The nanobody covers a mostly helical surface of a globin domain-containing protein from Chironomini, along two helical stretches and the short loops beside them. This surface mixes aromatic side chains with polar and charged ones. The complexes described here are modelled, and every ranking is computed from such models, so each effect on binding is a prediction and not a measurement. Residues are numbered sequentially along each chain as shown, not by an antibody scheme.

Target sequence: MVKTPPFKELTEEQAKLVQTDWDYIKTQANEILYNFFEKFPGNQKQFKAFIGKDLDDIKDTPEFADHAEKIATLFGQVIENLAKDSTKIKELINDMGLRHKDRGISKFAFLEFREAFMDFLRFNVGGSLDGMQAWTDALDSIYHVIFNNLDGTPVH

Starting nanobody sequence: EVQLVESGGGLVQPGGSLRLSCAASGFTFDRSYDAWFRQAPGKEREGVSGIPLRGGYTYYADSVKGRFTISSDNAKNTVYLQMNSLRPEDTAVYYCARVNRLSVRPDREKYYDYWGKGTLVTVSS

A model of the two together, with the target as the first chain:
Amino acid sequence: MVKTPPFKELTEEQAKLVQTDWDYIKTQANEILYNFFEKFPGNQKQFKAFIGKDLDDIKDTPEFADHAEKIATLFGQVIENLAKDSTKIKELINDMGLRHKDRGISKFAFLEFREAFMDFLRFNVGGSLDGMQAWTDALDSIYHVIFNNLDGTPVH
Amino acid sequence: EVQLVESGGGLVQPGGSLRLSCAASGFTFDRSYDAWFRQAPGKEREGVSGIPLRGGYTYYADSVKGRFTISSDNAKNTVYLQMNSLRPEDTAVYYCARVNRLSVRPDREKYYDYWGKGTLVTVSS
């Protein structure tokens, strides 16, 4: 059984570290999604528009950009509220989590996304101890909410 | 208008050293990654080393680890490749490359949008 730490609010300093890194990478949503599918190709099958297609053929399509932008929009909204409004963060993630539960998306797919995203961060913004810990803490809390939604117990 | 110009190539004896420079000019955007590639006669172009603008992963091909050092002077918009303990196998045209996209595969030439014309390095007795 996959477990996550309980939801925990970031400090203002941690939130600032995450926000600074996000400001650098937020315009690269297509590359975040590309890296995810390249690292874990099995996840491409979960998207009707991408089933059976070569990743390099789909990466420049409007459908790919639209999905990447949805990921970036949600992340941006969550990150904006770190150390500010945990209720808003929970609301945003509960809404997303319910939609993915209805589609039957597994916890393992979310864990693979998290691994790919952390690799993307390390390769592109670096691995300062405090910065990576801040991201780990943020993702732990986000994933706690996601996994509770997948288990049918939304967080309030 | 964007231009990458390599310099510092030449003829050197085995065991010698060279320092390559890549001067960038004419760009109006930030880059994400700079890299050196090389192409020996009759071979495919291969990644040698790469360096990110901020933080992140510095890449070295296994064949050059411990002998080559990539560095940057971002104020001068210049990237360097210090090549020590040179071997005849290092003979190649060395190319500087730049990209503004983020990637976890900095060794793959398809991810680079801007290229210099190359500088020849010959390691020979």
């Amino acid at each position: 059984m996959v477990k996550t730490p309980p939801f925990k609010e970031l400090t203002e300093e941690q939130a600032k570290l995450v926000q600074t890194d996000w400001d650098y990478i937020k315009t690269q949503a297509n590359e975040i999604l590309y890296n995810f599918f390249e690292k874990f190709p099995g996840n491409q099958k979960q998207f009707k528009a991408f089933i059976g297609k070569d990743l390099d053929d789909i990466k420049d399509t409007p459908e790919f950009a639209d999905h990447a932008e949805k990921i970036a929009t949600l992340f941006g909204q969550v990150i904006e509220n770190l150390a500010k409004d945990s209720t808003k963060i929970k609301e945003l993630i509960n809404d997303m989590g319910l939609r993915h539960k209805d589609r039957g998306i597994s916890k393992f797919a979310f864990l693979e996304f998290r691994e790919a995203f952390m690799d993307f961060l390390r390769f592109n913004v670096g691995g300062s101890l405090d910065g990576m810990q801040a991201w780990t803490d943020a993702l732990d809390s986000i994933y706690h909410v996601i996994f509770n939604n997948l288990d049918g117990t939304p967080v309030h | 208008e964007v231009q990458l110009v390599e310099s510092g190539g030449g003829l050197v004896q085995p065991g010698g050293s060279l320092r390559l420079s890549c001067a960038a000019s004419g760009f109006t955007f930030d880059r994400s990654y700079d890299a050196w590639f090389r192409q020996a006669p009759g071979k495919e172009r291969e990644g040698v080393s790469g360096i990110p603008l901020r933080g992140g992963y510095t890449y070295y091909a296994d064949s050059v680890k411990g002998r080559f050092t990539i560095s940057s002077d971002n104020a001068k918009n210049t990237v360097y490749l210090q090549m020590n303990s040179l071997r005849p196998e290092d003979t190649a045209v060395y190319y500087c490359a730049r990209v503004n996209r983020l990637s976890v595969r900095p060794d793959r030439e398809k991810y680079y949008d801007y290229w210099g014309k190359g500088t020849l390095v010959t390691v020979s007795s």

In the starting design, the third binding loop (CDR3) does most of the work. Its Leu102 sits among target Tyr24, Ile25, Gln28, Phe120 and Asn124, while Val104 lies against target Asn35, Phe120 and Phe123. Arg101 forms a salt bridge with target Glu31, Arg108 one with Glu38, and Lys110 one with Asp56. From CDR2, Arg54 rests on target Tyr24 and Tyr57 on target Phe123. This is the first best design so far.

The first mutant carries p.Gly56Ala in CDR2. It ranks worse than the starting design, which is kept. Gly56 lightly touches the target's 122–126 stretch, and no contact of Ala56 can be placed with confidence. The added methyl group may be poorly accommodated where glycine sits close to the target.

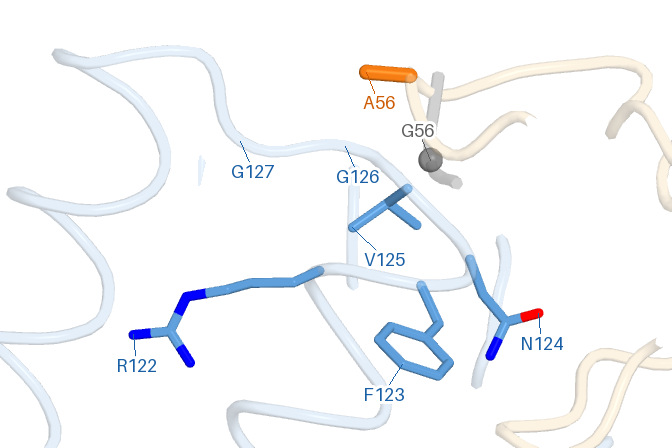
Close-up of p.Gly56Ala laid onto the earlier design's pose, with the old side chain in gray, the new one in orange, and target residues including Arg122, Phe123, Asn124 and Val125 in blue. Only one of the repeated predictions is pictured each time, with dashes for its possible hydrogen bonds; some don't hold up in repeat predictions, and the text doesn't count them.

The next mutant combines p.Arg54Lys/p.Gly56Ala/p.Arg101Phe, the first two in CDR2 and the third in CDR3. Its rank is level with that of the starting design, which stays in place. The nanobody shifts on the target. Phe101 gives up the salt bridge with target Glu31 and lies against Tyr24, Gln28 and Asn124 instead, while Lys54 leaves Tyr24 and only grazes Val125. New aromatic contacts may offset the lost charge pairing, but the three mutations cannot be separated.

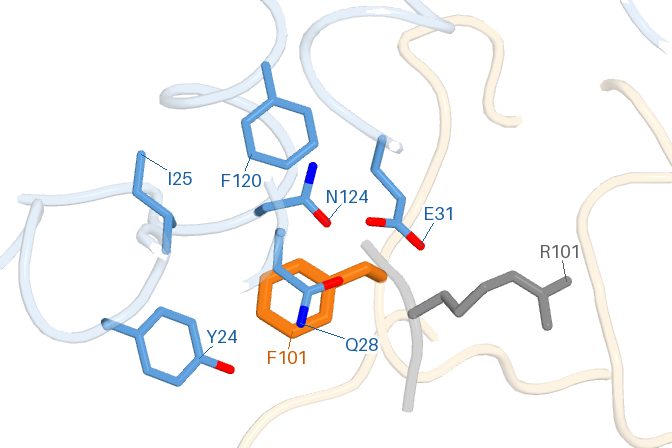
Close-up of p.Arg101Phe, with target residues Tyr24, Gln28, Glu31 and Asn124 among those drawn.

In the p.Gly55His mutant, the change is again in CDR2, and again computed binding goes down. The starting design remains the best design so far. Gly55 makes only a slight contact with target Val125, and the model gives no reliable placement for His55. A side chain this large may simply not fit where glycine had been.

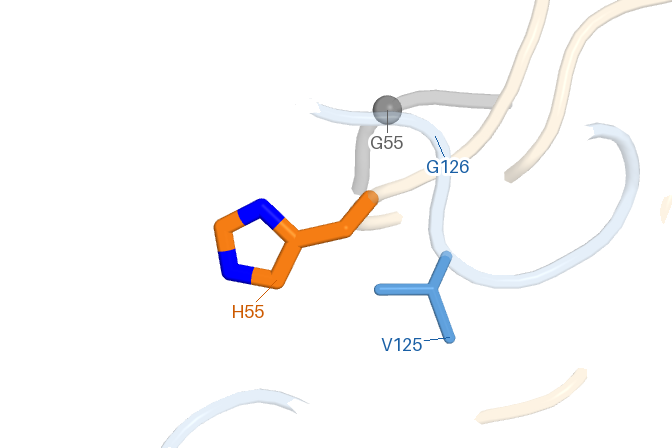
Close-up of p.Gly55His, with target residues Val125 and Gly126.

The p.Leu102Ile mutant changes the CDR3 residue at the center of the Tyr24, Ile25, Gln28, Phe120 and Asn124 cluster. It ranks far lower, and Leu102 is retained. No contact of Ile102 is predicted with confidence. Since the two side chains match in size and greasiness, the difference probably lies in their shape.

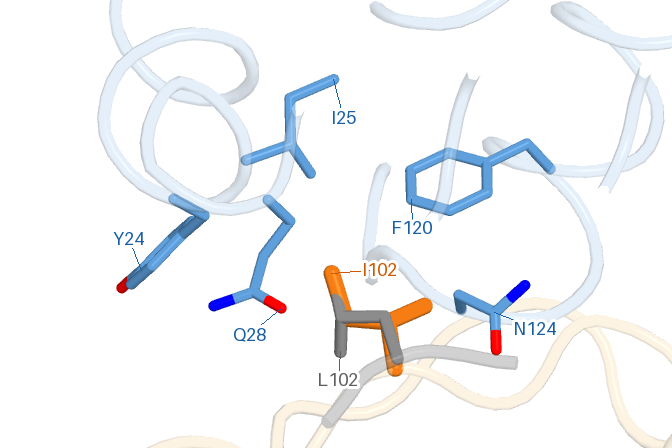
Close-up of p.Leu102Ile, with target residues Tyr24, Ile25, Gln28, Phe120 and Asn124.

Three mutations come together in p.Ser32His/p.Ser103Thr/p.Arg105Asp, one in CDR1 and two in CDR3. Computed binding goes down sharply, and the starting design is carried on. Ser32 has no steady contact with the target, Ser103 hydrogen-bonds to target Asn124 through its backbone, and Arg105 brushes Glu38. None of the replacements is confidently placed. Asp105 would bring negative charge towards Glu38, a plausible penalty, though the combination does not show which mutation matters.

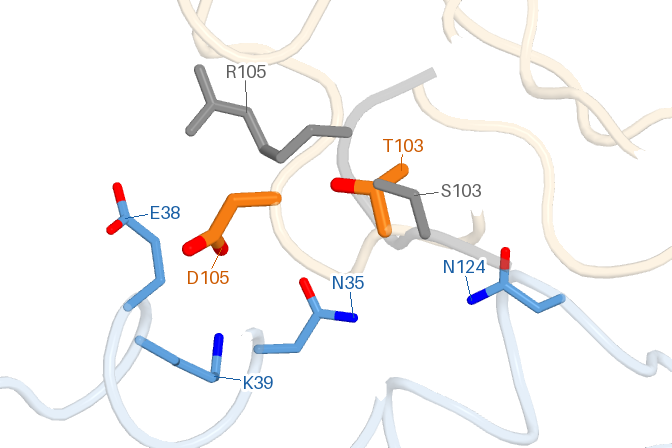
Close-up of p.Ser103Thr and p.Arg105Asp, with target residues Asn35, Glu38, Lys39 and Asn124.

The p.Pro52Asn/p.Val104Thr/p.Arg105Phe mutant alters one CDR2 position and two in CDR3. It ranks far higher and becomes the best design so far. Pro52 had no steady contact, whereas the Asn52 side chain hydrogen-bonds to the backbone of target Phe123 and Asn124. Thr104 keeps contact with Phe123, gives up Phe120, reaches Asp119, and hydrogen-bonds to Asn35 through both backbone and side chain. Phe105 lies against Asn35 and Glu38, and Tyr33 now hydrogen-bonds to the backbone of Phe123. The added polar contacts probably help, but the gain belongs to the set.

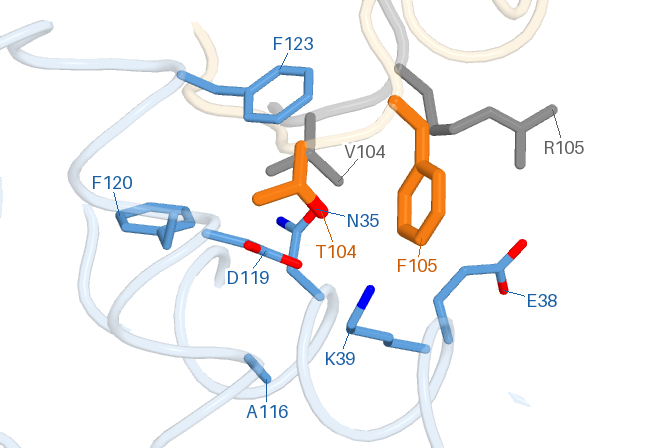
Close-up of p.Val104Thr and p.Arg105Phe, with target residues Asn35, Glu38, Asp119 and Phe123 among those drawn.

On this new background, p.Ser103Ala trims a CDR3 side chain to a methyl group. The mutant ranks far worse, so Ser103 stays. The backbone of Ser103 hydrogen-bonds to target Asn124, and no equivalent contact is confidently predicted for Ala103. Alanine lacks the hydroxyl group, so polarity at this position may matter.

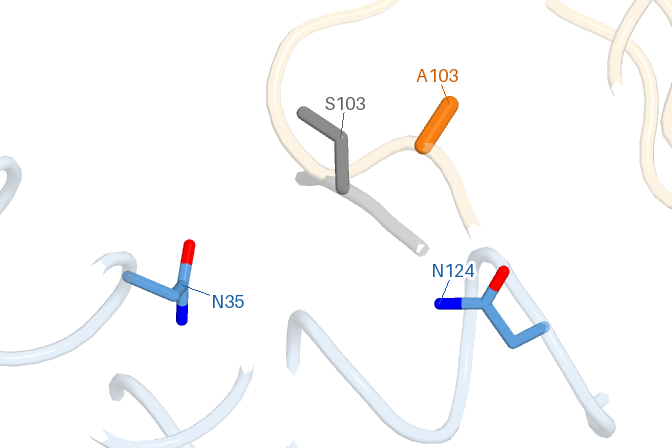
Close-up of p.Ser103Ala, with target residues Asn35 and Asn124.

The p.Arg31Glu/p.Tyr33His/p.Thr104Val mutant changes two CDR1 residues and returns position 104 to valine. It falls far down the ranking and is not carried forward. Glu31 rests on target Tyr24, and His33 hydrogen-bonds to Asn124 instead of the backbone of Phe123. Val104 touches Asn35, Asp119, Phe120 and Phe123, but its side chain cannot make the hydrogen bond to Asn35 that Thr104 made. That loss may contribute, alongside the other two mutations.

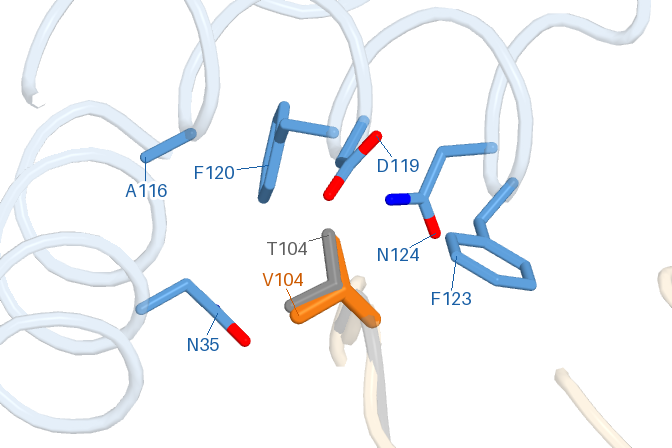
Close-up of p.Thr104Val, with target residues Asn35, Asp119, Phe120 and Phe123 among those drawn.

With p.Phe105Gly, a CDR3 aromatic residue loses its whole side chain. Computed binding goes down by a large margin, and Phe105 is kept. Phe105 lies against target Asn35 and Glu38; Gly105 has no confidently modelled contact. The likely reason is the lost bulk, which glycine cannot replace.

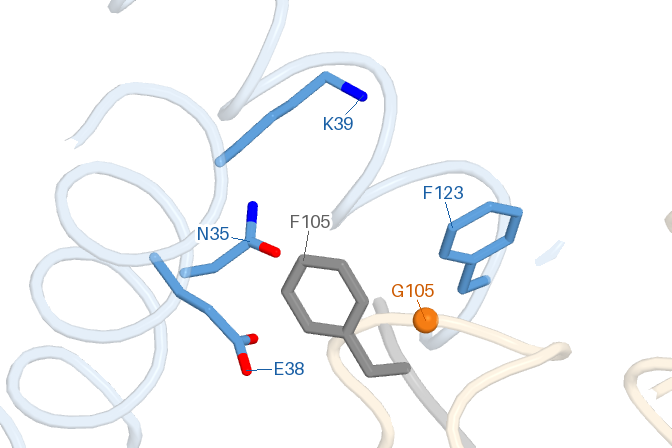
Close-up of p.Phe105Gly, with target residues Asn35, Glu38, Lys39 and Phe123.

The p.Ser103Thr mutant tests threonine alone at the CDR3 position where it was earlier one of three changes. It ranks better and is now the best design so far. The backbone hydrogen bond to target Asn124 is unchanged, while Asn52 loses its bond to the backbone of Asn124 and Phe105 its contact with Asn35. The listed contacts therefore do not account for the improvement.

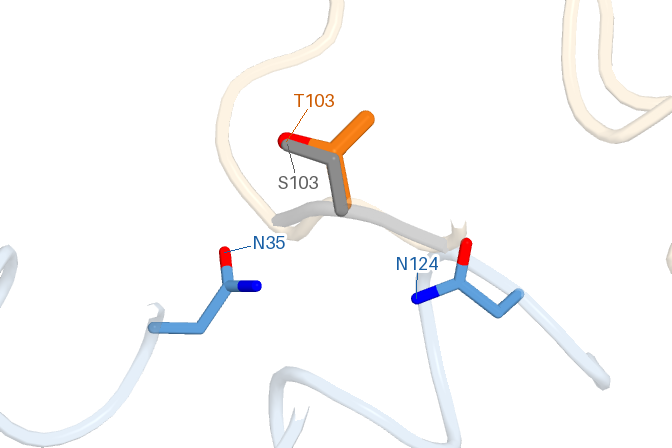
Close-up of p.Ser103Thr, with target residues Asn35 and Asn124.

Next comes p.Tyr33Gln/p.Thr103Asp/p.Tyr111Thr, with one mutation in CDR1 and two in CDR3. The mutant ranks far lower, leaving Thr103 and both tyrosines in place. Gln33 hydrogen-bonds to target Asn124 but no longer touches Phe123, as Tyr33 did. Asp103 keeps the backbone bond to Asn124, and Thr111 loses the contact that Tyr111 had with Tyr34. The Arg101 salt bridge with Glu31 also disappears. Losing two aromatic side chains may be costly, but the individual effects remain tangled.

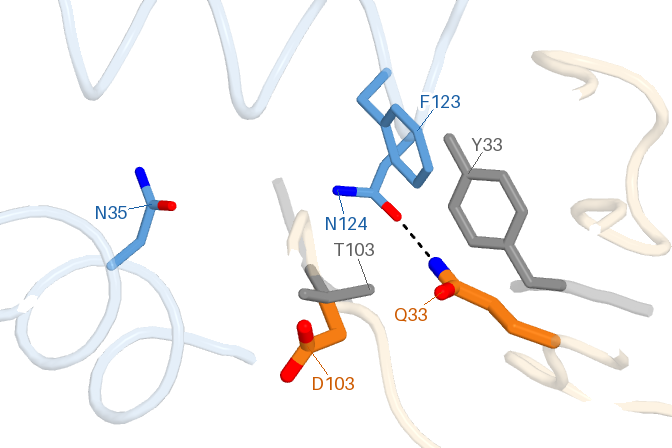
Close-up of p.Thr103Asp and p.Tyr33Gln, with target residues Asn35, Phe123 and Asn124.

The p.Asn52Ser mutant shortens a polar CDR2 side chain. Its computed binding goes down greatly, and Asn52 remains. The Asn52 side chain hydrogen-bonds to the backbone of target Phe123, which Ser52 only skims. Leu102 also loses its contacts with Tyr24 and Ile25. Serine is polar too, but is probably too short to do the same job.

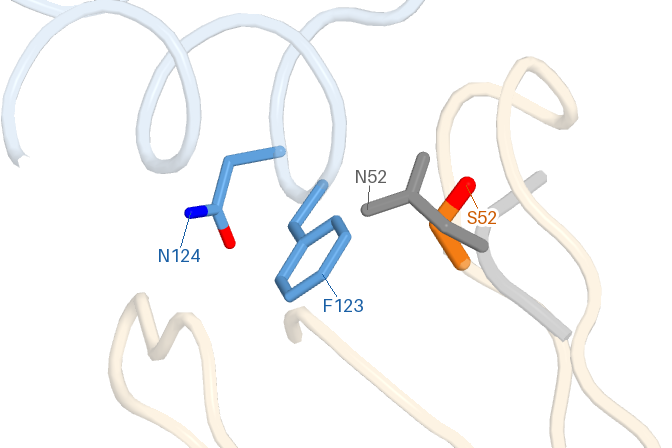
Close-up of p.Asn52Ser, with target residues Phe123 and Asn124.

In p.Thr103Val, a CDR3 hydroxyl group gives way to a methyl group of similar size. The result ranks far worse, and Thr103 is retained. The backbone bond from Thr103 to target Asn124 has no confident counterpart in the valine model. As size barely changes, the lost polarity is the likelier cause.

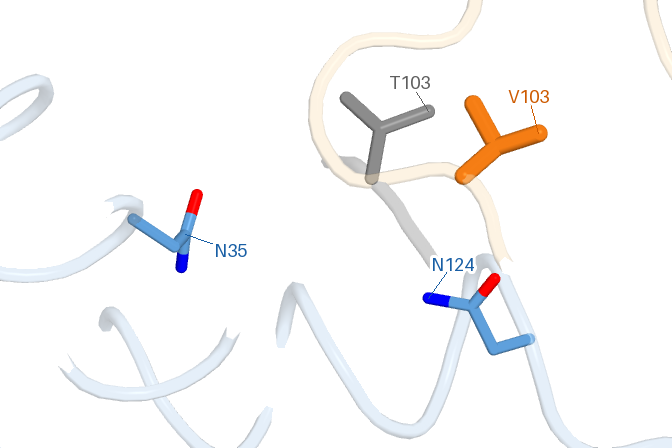
Close-up of p.Thr103Val, with target residues Asn35 and Asn124.

The p.Arg54Met mutant replaces a charged CDR2 side chain with an uncharged one. It ranks worse, so Arg54 stays in the best design so far. Both Arg54 and Met54 lie against target Tyr24, so the contact itself does not explain the drop. The missing positive charge may do so.

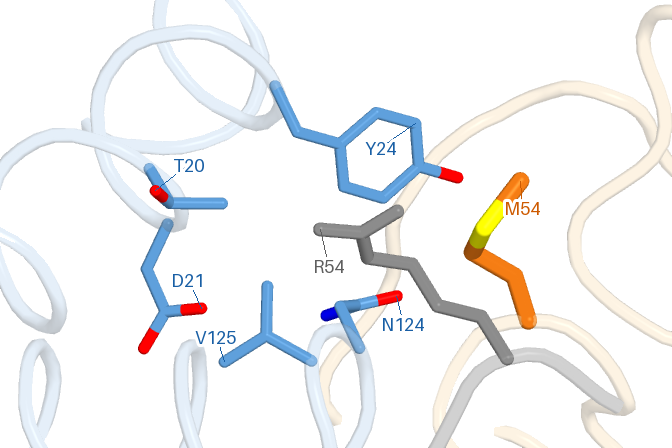
Close-up of p.Arg54Met, with target residues Tyr24, Asn124 and Val125 among those drawn.

The p.Gly55Ser mutant gives a CDR2 glycine a small polar side chain. Computed binding goes up, and this becomes the best design so far. Gly55 only skimmed target Val125 and Gly126, while the Ser55 side chain hydrogen-bonds to the backbone of Phe123 and touches Asn124 and Val125. The side chains of Tyr33 and Thr103 also gain hydrogen bonds, to Asn124 and Asn35. A small hydroxyl group seems to suit this spot.

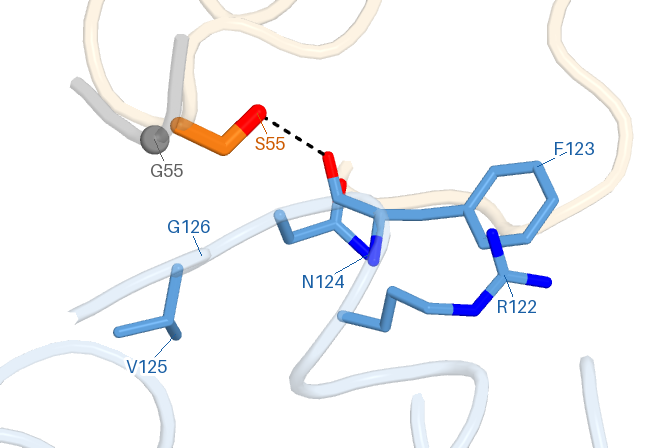
Close-up of p.Gly55Ser, with target residues Phe123, Asn124, Val125 and Gly126 among those drawn.

With p.Tyr57Phe, a CDR2 aromatic ring is kept and its hydroxyl group removed. The mutant ranks about level, and Tyr57 is kept. Both residues rest on target Phe123, which suggests that the ring matters more here than the hydroxyl group.

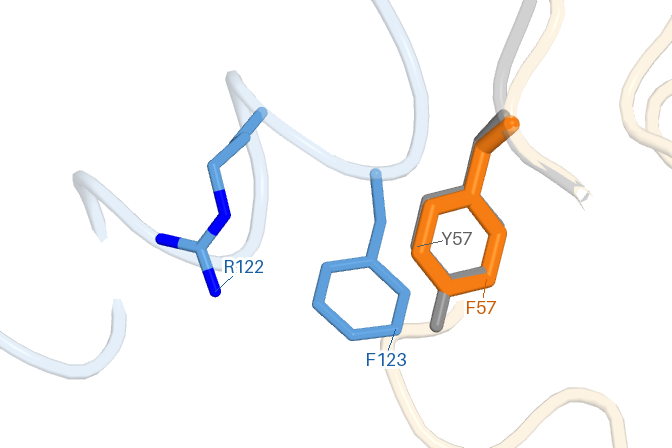
Close-up of p.Tyr57Phe, with target residues Arg122 and Phe123.

The p.Tyr33Ala mutant removes a CDR1 aromatic side chain. It ranks far lower, and Tyr33 remains. Tyr33 hydrogen-bonds to target Asn124 and to the backbone of Phe123; Ala33 has no steady contact. Asn52 gains a bond to Asn124, but Thr103 loses its bond to Asn35. Alanine has neither the size nor the polar group to stand in for tyrosine.

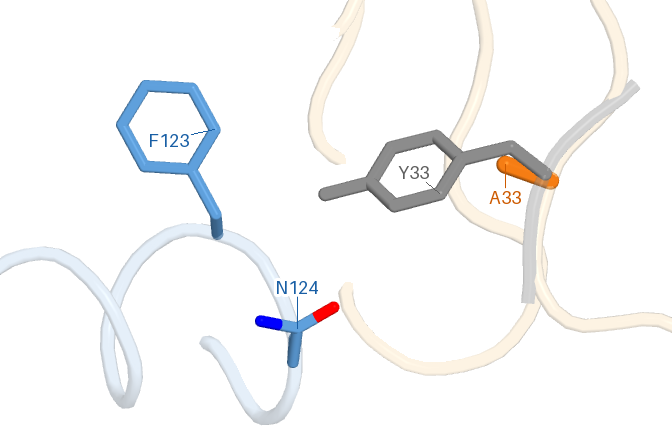
Close-up of p.Tyr33Ala, with target residues Phe123 and Asn124.

The p.Asn52Val mutant puts a greasy side chain at the CDR2 position where asparagine sits. It ranks far worse, and Asn52 is kept. Val52 lies against target Phe123 but cannot hydrogen-bond to its backbone through its side chain. Tyr33 also loses its bond to that backbone. The lost polarity probably outweighs the added contact.

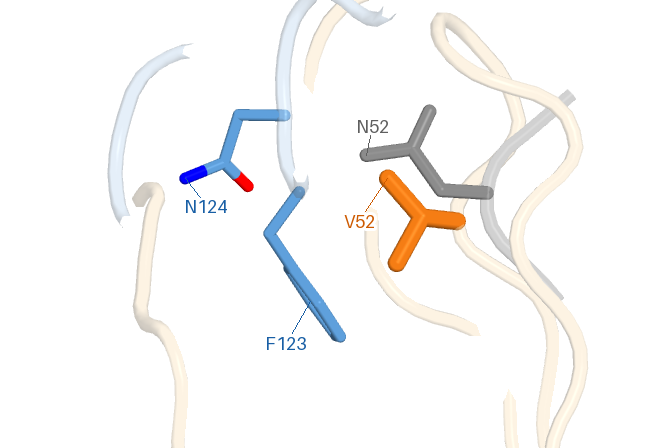
Close-up of p.Asn52Val, with target residues Phe123 and Asn124.

The overall best is therefore the mutant that gained p.Gly55Ser. Relative to the starting design it carries p.Pro52Asn/p.Ser103Thr/p.Val104Thr/p.Arg105Phe/p.Gly55Ser, and it ranks far higher in the computed order.

Final nanobody sequence: EVQLVESGGGLVQPGGSLRLSCAASGFTFDRSYDAWFRQAPGKEREGVSGINLRSGYTYYADSVKGRFTISSDNAKNTVYLQMNSLRPEDTAVYYCARVNRLTTFPDREKYYDYWGKGTLVTVSS

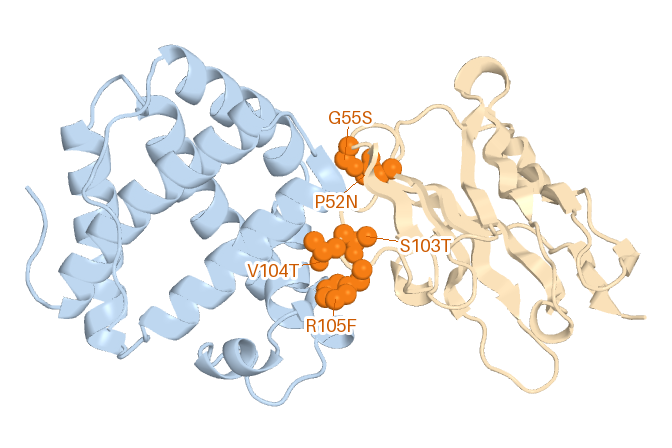
The whole final complex, with the target in pale blue, the nanobody in pale orange, and the side chains that differ from the start as orange spheres.

For this target, the predictions favor a nanobody that meets the Phe123–Val125 stretch with polar side chains of the right size. Asn52 stands out, since both the shorter serine and the greasy valine rank far lower. Position 55 favors small, polar serine over glycine, and histidine fares worse than glycine on the starting background. Tyr33 should stay, as alanine alone is strongly disfavored. At position 57 an aromatic ring appears sufficient.

In CDR3, Leu102 fills the cluster around Tyr24 and Phe120, and even isoleucine is a poor substitute. Position 103 favors threonine, then serine; alanine and valine are both to be avoided. Phe105 needs its bulk beside Glu38, where glycine fails in the predictions. Thr104 looks favorable beside Asn35 and Asp119, but it was only ever changed along with other residues, so its own share is unproven.

Around the edge, Arg54 is preferred to methionine against Tyr24, and Gly56 is best left alone, although alanine was tolerated there in a combination that shifted the pose. Arg101 pairs with Glu31, yet a combination with phenylalanine there held its rank, so that charge may not be essential. Arg108 and Lys110 face acidic Glu38 and Asp56, where positive charge makes sense, but neither was varied. Acidic residues near Glu38 look unwise, a caution that rests on chemistry and one combined mutant.